A helical minibinder against Nocardia EspC

The target is the excreted virulence factor EspC (Type VII ESX diderm) from Nocardia, possibly one domain of it: MSGSNALSVDIEGLRGAAATLRDGSATLRRQSRRVDDHAFGGSGEQAGRNYARQGSAVHSGFEHVADCLRNWGMALAATADVFDSAASEYQRLDRERAARISGG

The starting design is a three-helix minibinder of 73 residues: DKKKLKKLIKKALKALKKFLKAMKKKLDDDDDKEELKEAADKLIEALDALMEALGVSPSKRASLLKIIASAAE

A model of the two together, with the target as the first chain:
């Protein structure tokens, strides 16, 4: 199989979807980390003066957003794993069927 | 069977598309919690059926689906 079958549910399309999901997962994790670093990074001491009163509420909001992005990234990665497994199984079944047709 | 697997894959891709759309709407407007949960439930159902067809153990399926459920919380 050279992977030229670009049908909507073919193996190449499914692996592509998995790769896209993993790329999206990495992006979400990177954005989550940026949110955490911005809230806590080496600027915590400097931000403390303006952060003292509303920094606590803003900090909680950023932690919630960062946690949400991380959870969404994990969900995309989990879905990608399932799609990769499905692609591998579909490919395996496709090969076995071709062999059975000729060998009976 | 290959046809059943293809059908389950298509259902999962459709549910994923709705889930991604709901995630984007929630980022833009936090009022779409229920839509995200509904999309997550459909994705969970489709992925569970797909994983069962792939021979994934019940405990592994539960673990993966819990991750998706948490994303809709």
């Amino acid at each position: 199989m050279s992977g030229s079958n670009a049908l909507s549910v073919d193996i190449e399309g499914l692996r592509g979807a998995a790769a896209t999901l993993r790329d999206g997962s990495a992006t979400l994790r990177r954005q989550s980390r940026r949110v955490d670093d911005h809230a806590f990074g080496g600027s915590g001491e400097q931000a403390g003066r303006n952060y003292a009163r509303q920094g606590s509420a803003v900090h909680s909001g950023f932690e919630h957003v960062a946690d949400c992005l991380r959870n969404w990234g994990m969900a995309l990665a989990a879905t990608a794993d399932v799609f990769d497994s499905a692609a591998s199984e579909y490919q395996r079944l496709d090969r076995e069927r071709a062999a059975r047709i000729s060998g009976g | 069977d290959k046809k059943k697997l293809k059908k389950l894959i298509k259902k999962a891709l459709k549910a994923l598309k709705k889930f991604l759309k709901a995630m984007k709407k929630k980022l833009d407007d936090d009022d779409d919690k229920e839509e995200l949960k509904e999309a997550a439930d459909k994705l969970i159902e489709a992925l569970d059926a797909l994983m069962e067809a792939l021979g994934v153990s019940p405990s592994k399926r539960a673990s993966l689906l819990k991750i998706i459920a948490s994303a809709a919380e």

The site is a largely nonpolar helical surface, running from the target's W72 past A75, T79, V82, F83 and A86 to Y90, with charged E89, D94 and R97 at that end. All structures and binding outcomes here are predicted from modeled complexes, not measured. Each mutant is built on the baseline, the leading design at that point, and compared with it.

Mutant 1. With K to R at position 6, L to G at 13 and M to R at 51 installed, the binder is predicted to be far inferior. It has no reliable modeled pose, so its contacts are unknown. The old side chains cover the target's V9 and Y90, F83, and V82, respectively. Glycine may weaken the helix, and arginine is a poor match for V82.

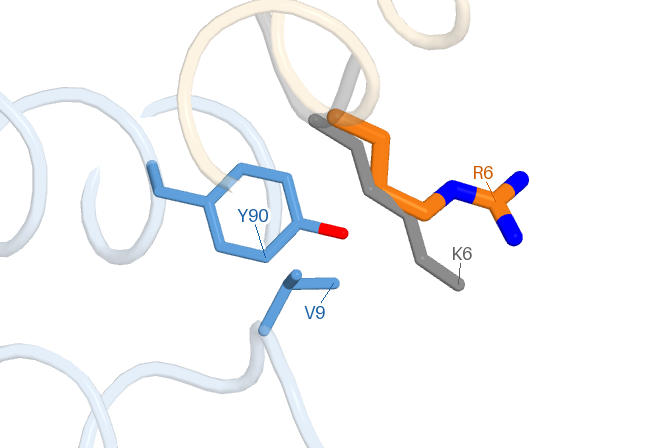
K to R at position 6, overlaid on the earlier pose near target V9 and Y90, with the old side chain gray, the new one orange and target residues blue. In every panel, a dashed line is a polar contact in that particular model; a bond that most other predictions lack is treated as absent in the text.

Mutant 2. Through L to K at position 65 and S to R at 70, predicted affinity rises. Both lie in helix 3. The longer R70 rests against the target's N71, which serine only grazes. Position 65 stays off the target, where lysine may suit solvent better. This mutant becomes the baseline.

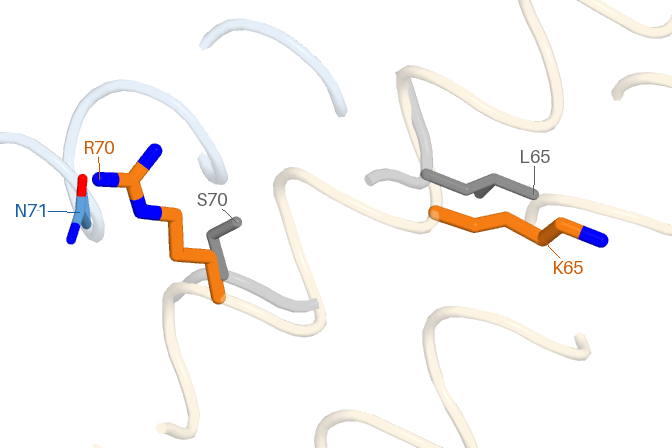
S to R at position 70 and L to K at 65, with target N71.

Mutant 3. For K to E at position 2, L to V at 64 and A to R at 69, predicted binding improves. Position 2 trades a salt bridge with the target's D94 for one with R97, plausibly relieving lysine's repulsion from that arginine. V64 keeps target A78 and adds V82, while R69 makes no lasting contact. All three carry forward, their separate contributions unknown.

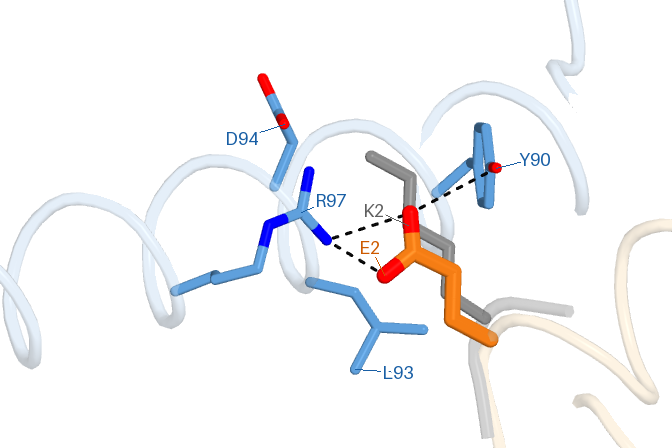
K to E at position 2, with target Y90, L93, D94 and R97.

Mutant 4. With I to L at position 68 and A to N at 71, the model gives a far weaker binder. Position 68 still meets the target's A75. Alanine 71 nestles against target W72 and hydrogen-bonds to it through the backbone; asparagine makes a hydrogen bond but loses the packing. This spot may have room only for a small residue.

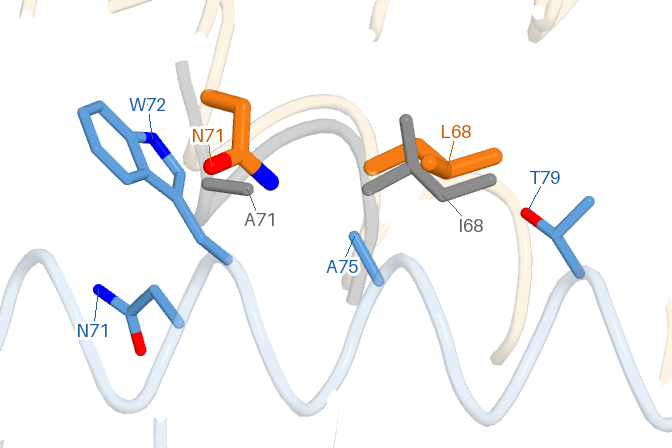
A to N at position 71 and I to L at 68, with target N71, W72, A75 and T79.

Mutant 5. Replacing L with M at position 13 and L with N at 43 makes computed affinity fall sharply. M13 keeps the target's F83 and adds L14, N43 remains at the fringe of target T79, and binder L36 slips off target W72. These shifts hardly explain so large a drop.

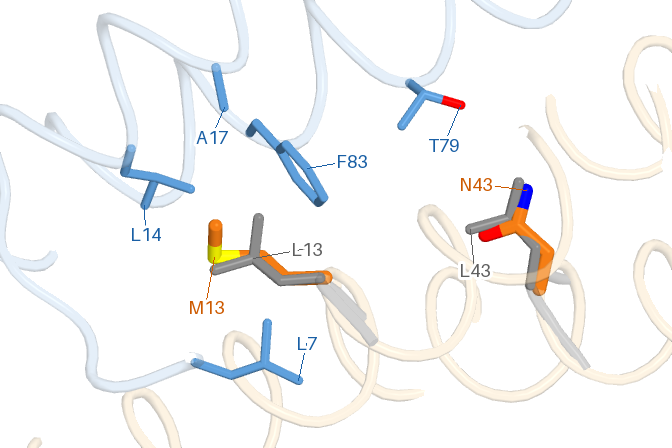
L to M at position 13 and L to N at 43, with target L14, T79 and F83.

Mutant 6. For E to L at position 2 and L to R at 54, modeled binding deteriorates. L2 spreads over the target's Y90, L93, D94 and R97 but forfeits the salt bridge. R54 bonds to target S85 and E89, yet leaves A86 and approaches the positive R92. The new contacts apparently fail to repay those losses.

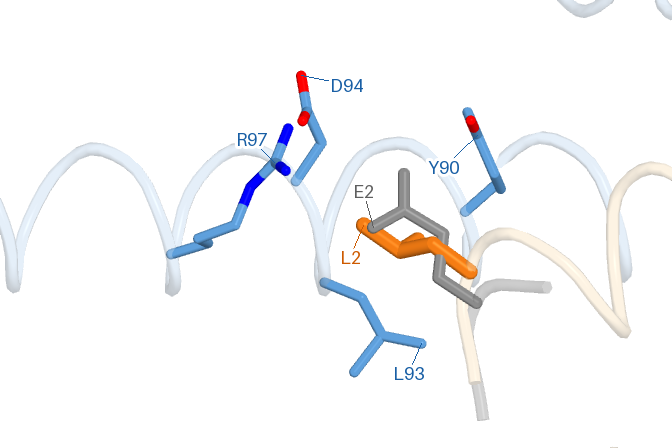
E to L at position 2, with target Y90, L93, D94 and R97.

Mutant 7. With D to S at position 1 and E to Q at 73, the binder is expected to be superior. S1 just brushes the target's L93 and Q73 stays clear of the target, so contacts explain little. Removing negative charge from both termini may help. This is the new baseline.

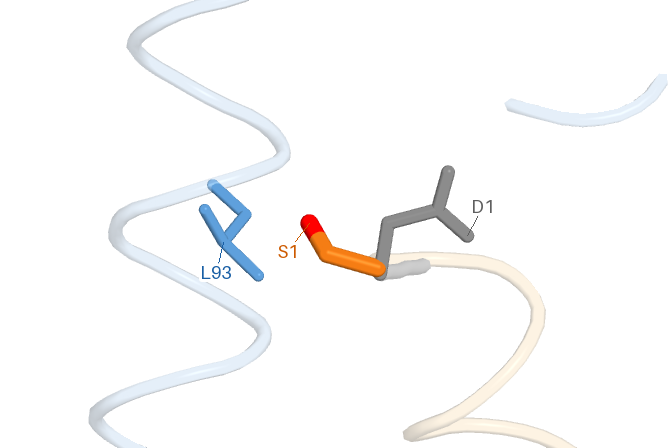
D to S at position 1, with target L93.

Mutant 8. Through E to D at position 2 and M to E at 23, predicted affinity falls. The shorter D2 retains the bridge to the target's R97 but no longer reaches L7. E23 hydrogen-bonds to target W72 but gives up L76, and a carboxylate may be costly on this nonpolar patch.

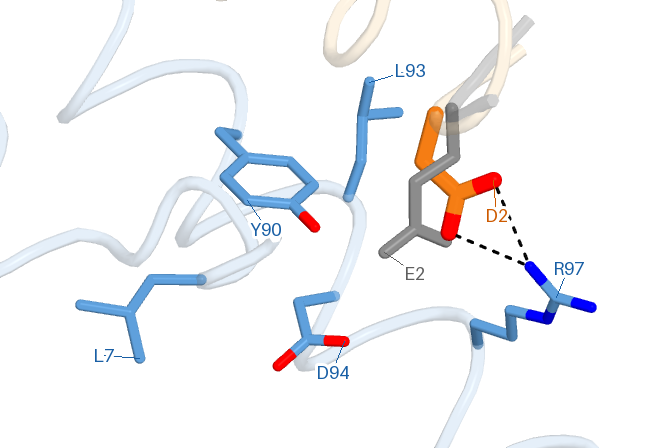
E to D at position 2, with target L7, Y90, D94 and R97.

Mutant 9. For L to F at position 36 and K to D at 42, predicted binding is essentially unchanged. In helix 2, F36 lies more fully against the target's W72 than leucine does, while position 42 stays out of the interface. Binder M23 loses target L76, possibly offsetting any gain. The baseline stands.

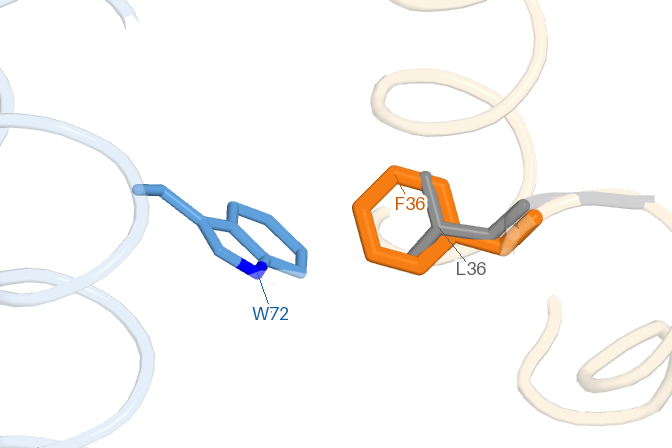
L to F at position 36, with target W72.

Mutant 10. With K to S at position 26 and L to H at 43, the binder is modeled as roughly equivalent. S26 largely withdraws from the target's W72. H43 turns a glancing contact with target T79 into packing and a hydrogen bond, while binder L20, M23 and I68 lose nonpolar contacts. Neither replacement is kept.

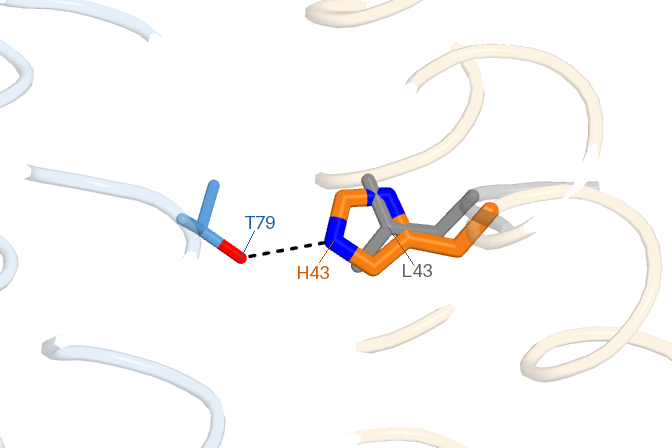
L to H at position 43, with target T79.

Mutant 11. Changing E to N at position 2, F to H at 19 and L to F at 54 makes predicted affinity fall steeply. N2 has a backbone hydrogen bond to the target's Y90 but no salt bridge. H19 drops light contacts with target A75 and L76, and F54 loses S85. Binder L5, I9 and L50 also shed contacts, suggesting that the bulky ring pries this end apart.

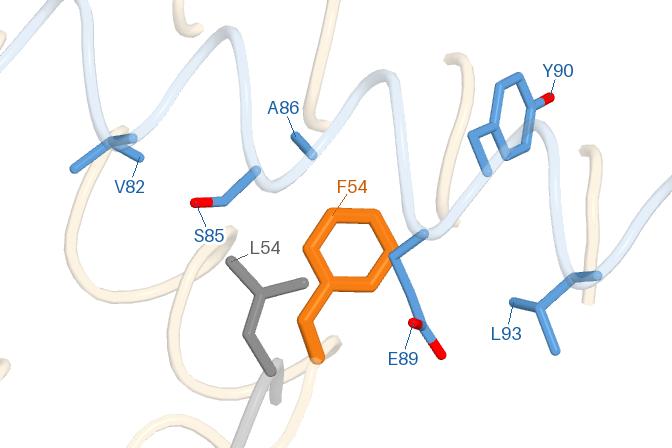
L to F at position 54, with target S85, A86, E89 and their neighbors.

Mutant 12. For L to W at position 16, L to M at 20 and L to I at 36, computed binding deteriorates greatly. W16 keeps the target's L21 but loses F83, M20 moves from target L21 to L76, and I36 is out of reach of target W72. Tryptophan may be too large for the middle of the interface.

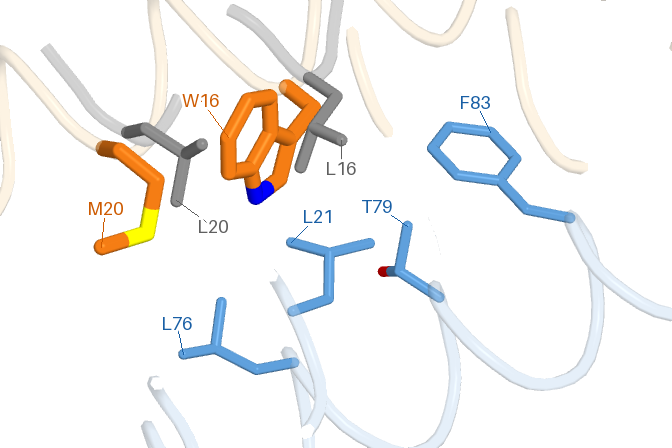
L to W at position 16 and L to M at 20, with target L21, L76, T79 and F83.

Mutant 13. With K to S at position 26, L to P at 27 and D to E at 28, the predicted result is a comparable binder. S26 leaves the target's W72, P27 keeps leucine's contact with it, and position 28 remains uninvolved. Proline is perhaps tolerated because helix 1 is ending here. None carries forward.

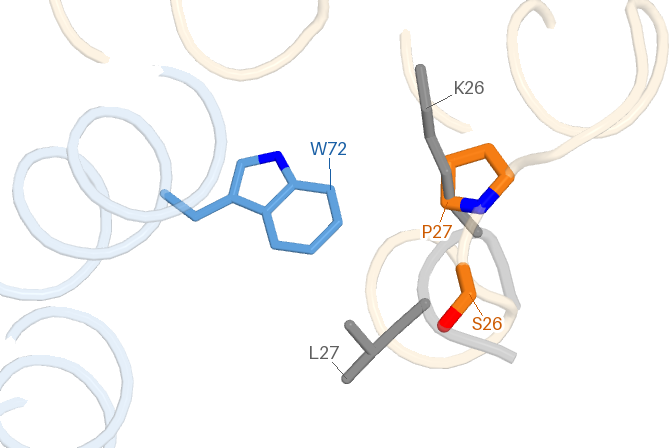
L to P at position 27 and K to S at 26, with target W72 and the old binder overlaid on the new pose.

Mutant 14. Through V to K at position 56 and I to V at 68, expected affinity holds about steady. K56 reaches from a loop to hydrogen-bond with the target's S85, while the shorter V68 only skims target A75. Gain and loss may cancel, and the baseline stays.

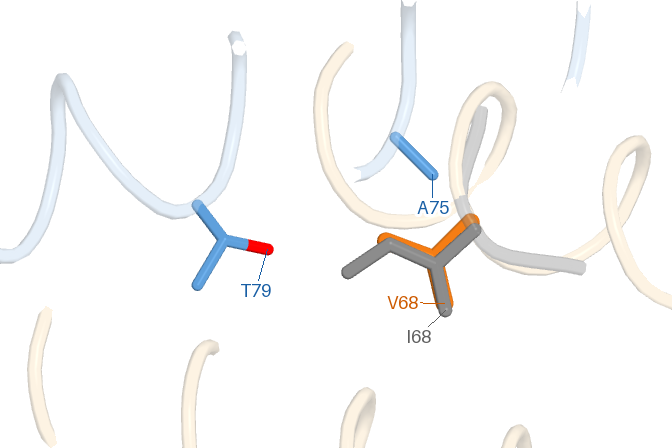
I to V at position 68, with target A75 and T79.

Mutant 15. For I to L at position 67 and A to I at 71, predicted binding deteriorates markedly. L67 holds the target's M74 and A75 but loses A78. I71 meets target W72 and A75 without alanine's backbone hydrogen bond, and binder I68 loses target A75. As in mutant 4, a larger residue at 71 may prevent close approach.

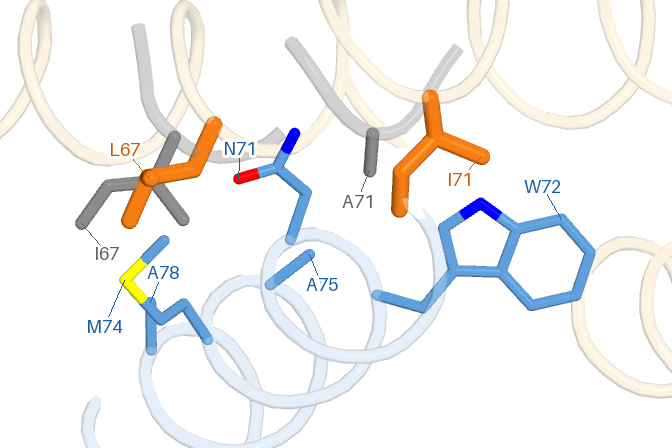
I to L at position 67 and A to I at 71, with target W72, M74, A75 and A78.

Mutant 16. With I to W at position 9 and L to V at 47, the binder is predicted to be much poorer. W9 keeps the target's L14 but exchanges A86 for Y90, which binder K6 loses. V47 retains target V82 but falls short of T79. One side chain may overfill its space while the other underfills.

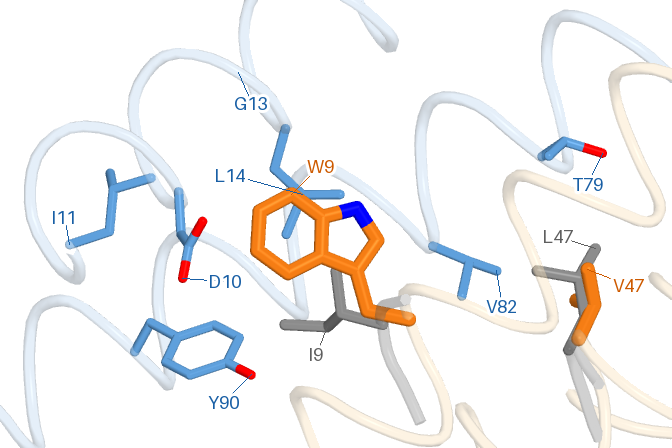
I to W at position 9 and L to V at 47, with target L14, T79, V82 and Y90.

The best design is mutant 7, which accumulates the replacements from mutants 2, 3 and 7. It has a confidently modeled interface and is predicted to bind far better than the start.

Its sequence is: SEKKLKKLIKKALKALKKFLKAMKKKLDDDDDKEELKEAADKLIEALDALMEALGVSPSKRASVKKIIRRAAQ

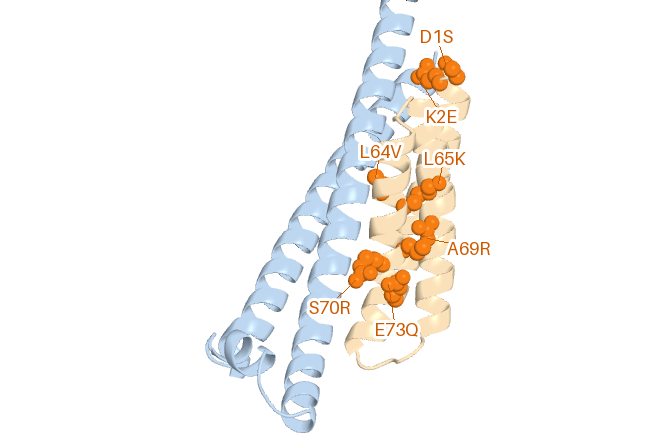
The final complex, with the target pale blue, the binder pale orange and side chains that differ from the start as orange spheres.

The predictions favor an aliphatic binding face: binder I9, L13, L16 and L20 against the target's L14, L21, F83 and A86, and binder L47, L50, M51, L54 and V64 along target T79 through E89. At the other end, they favor binder M23 and I67 against the target's W72 to A78, with a small alanine at 71 to keep the backbone hydrogen bond. Position 2 appears best as glutamate, able to reach target L7 and pair with R97. Binder positions 26, 27 and 56 look tolerant.

The gains come with changes at or beyond the rim, including neutral residues at the termini and positive ones on helix 3. The predictions disfavor large aromatics at 9, 16 and 54, enlargement at 71, and charges at 23, 51 and 54, even where a new hydrogen bond forms. Every mutant combines replacements, so each of these preferences is an inference.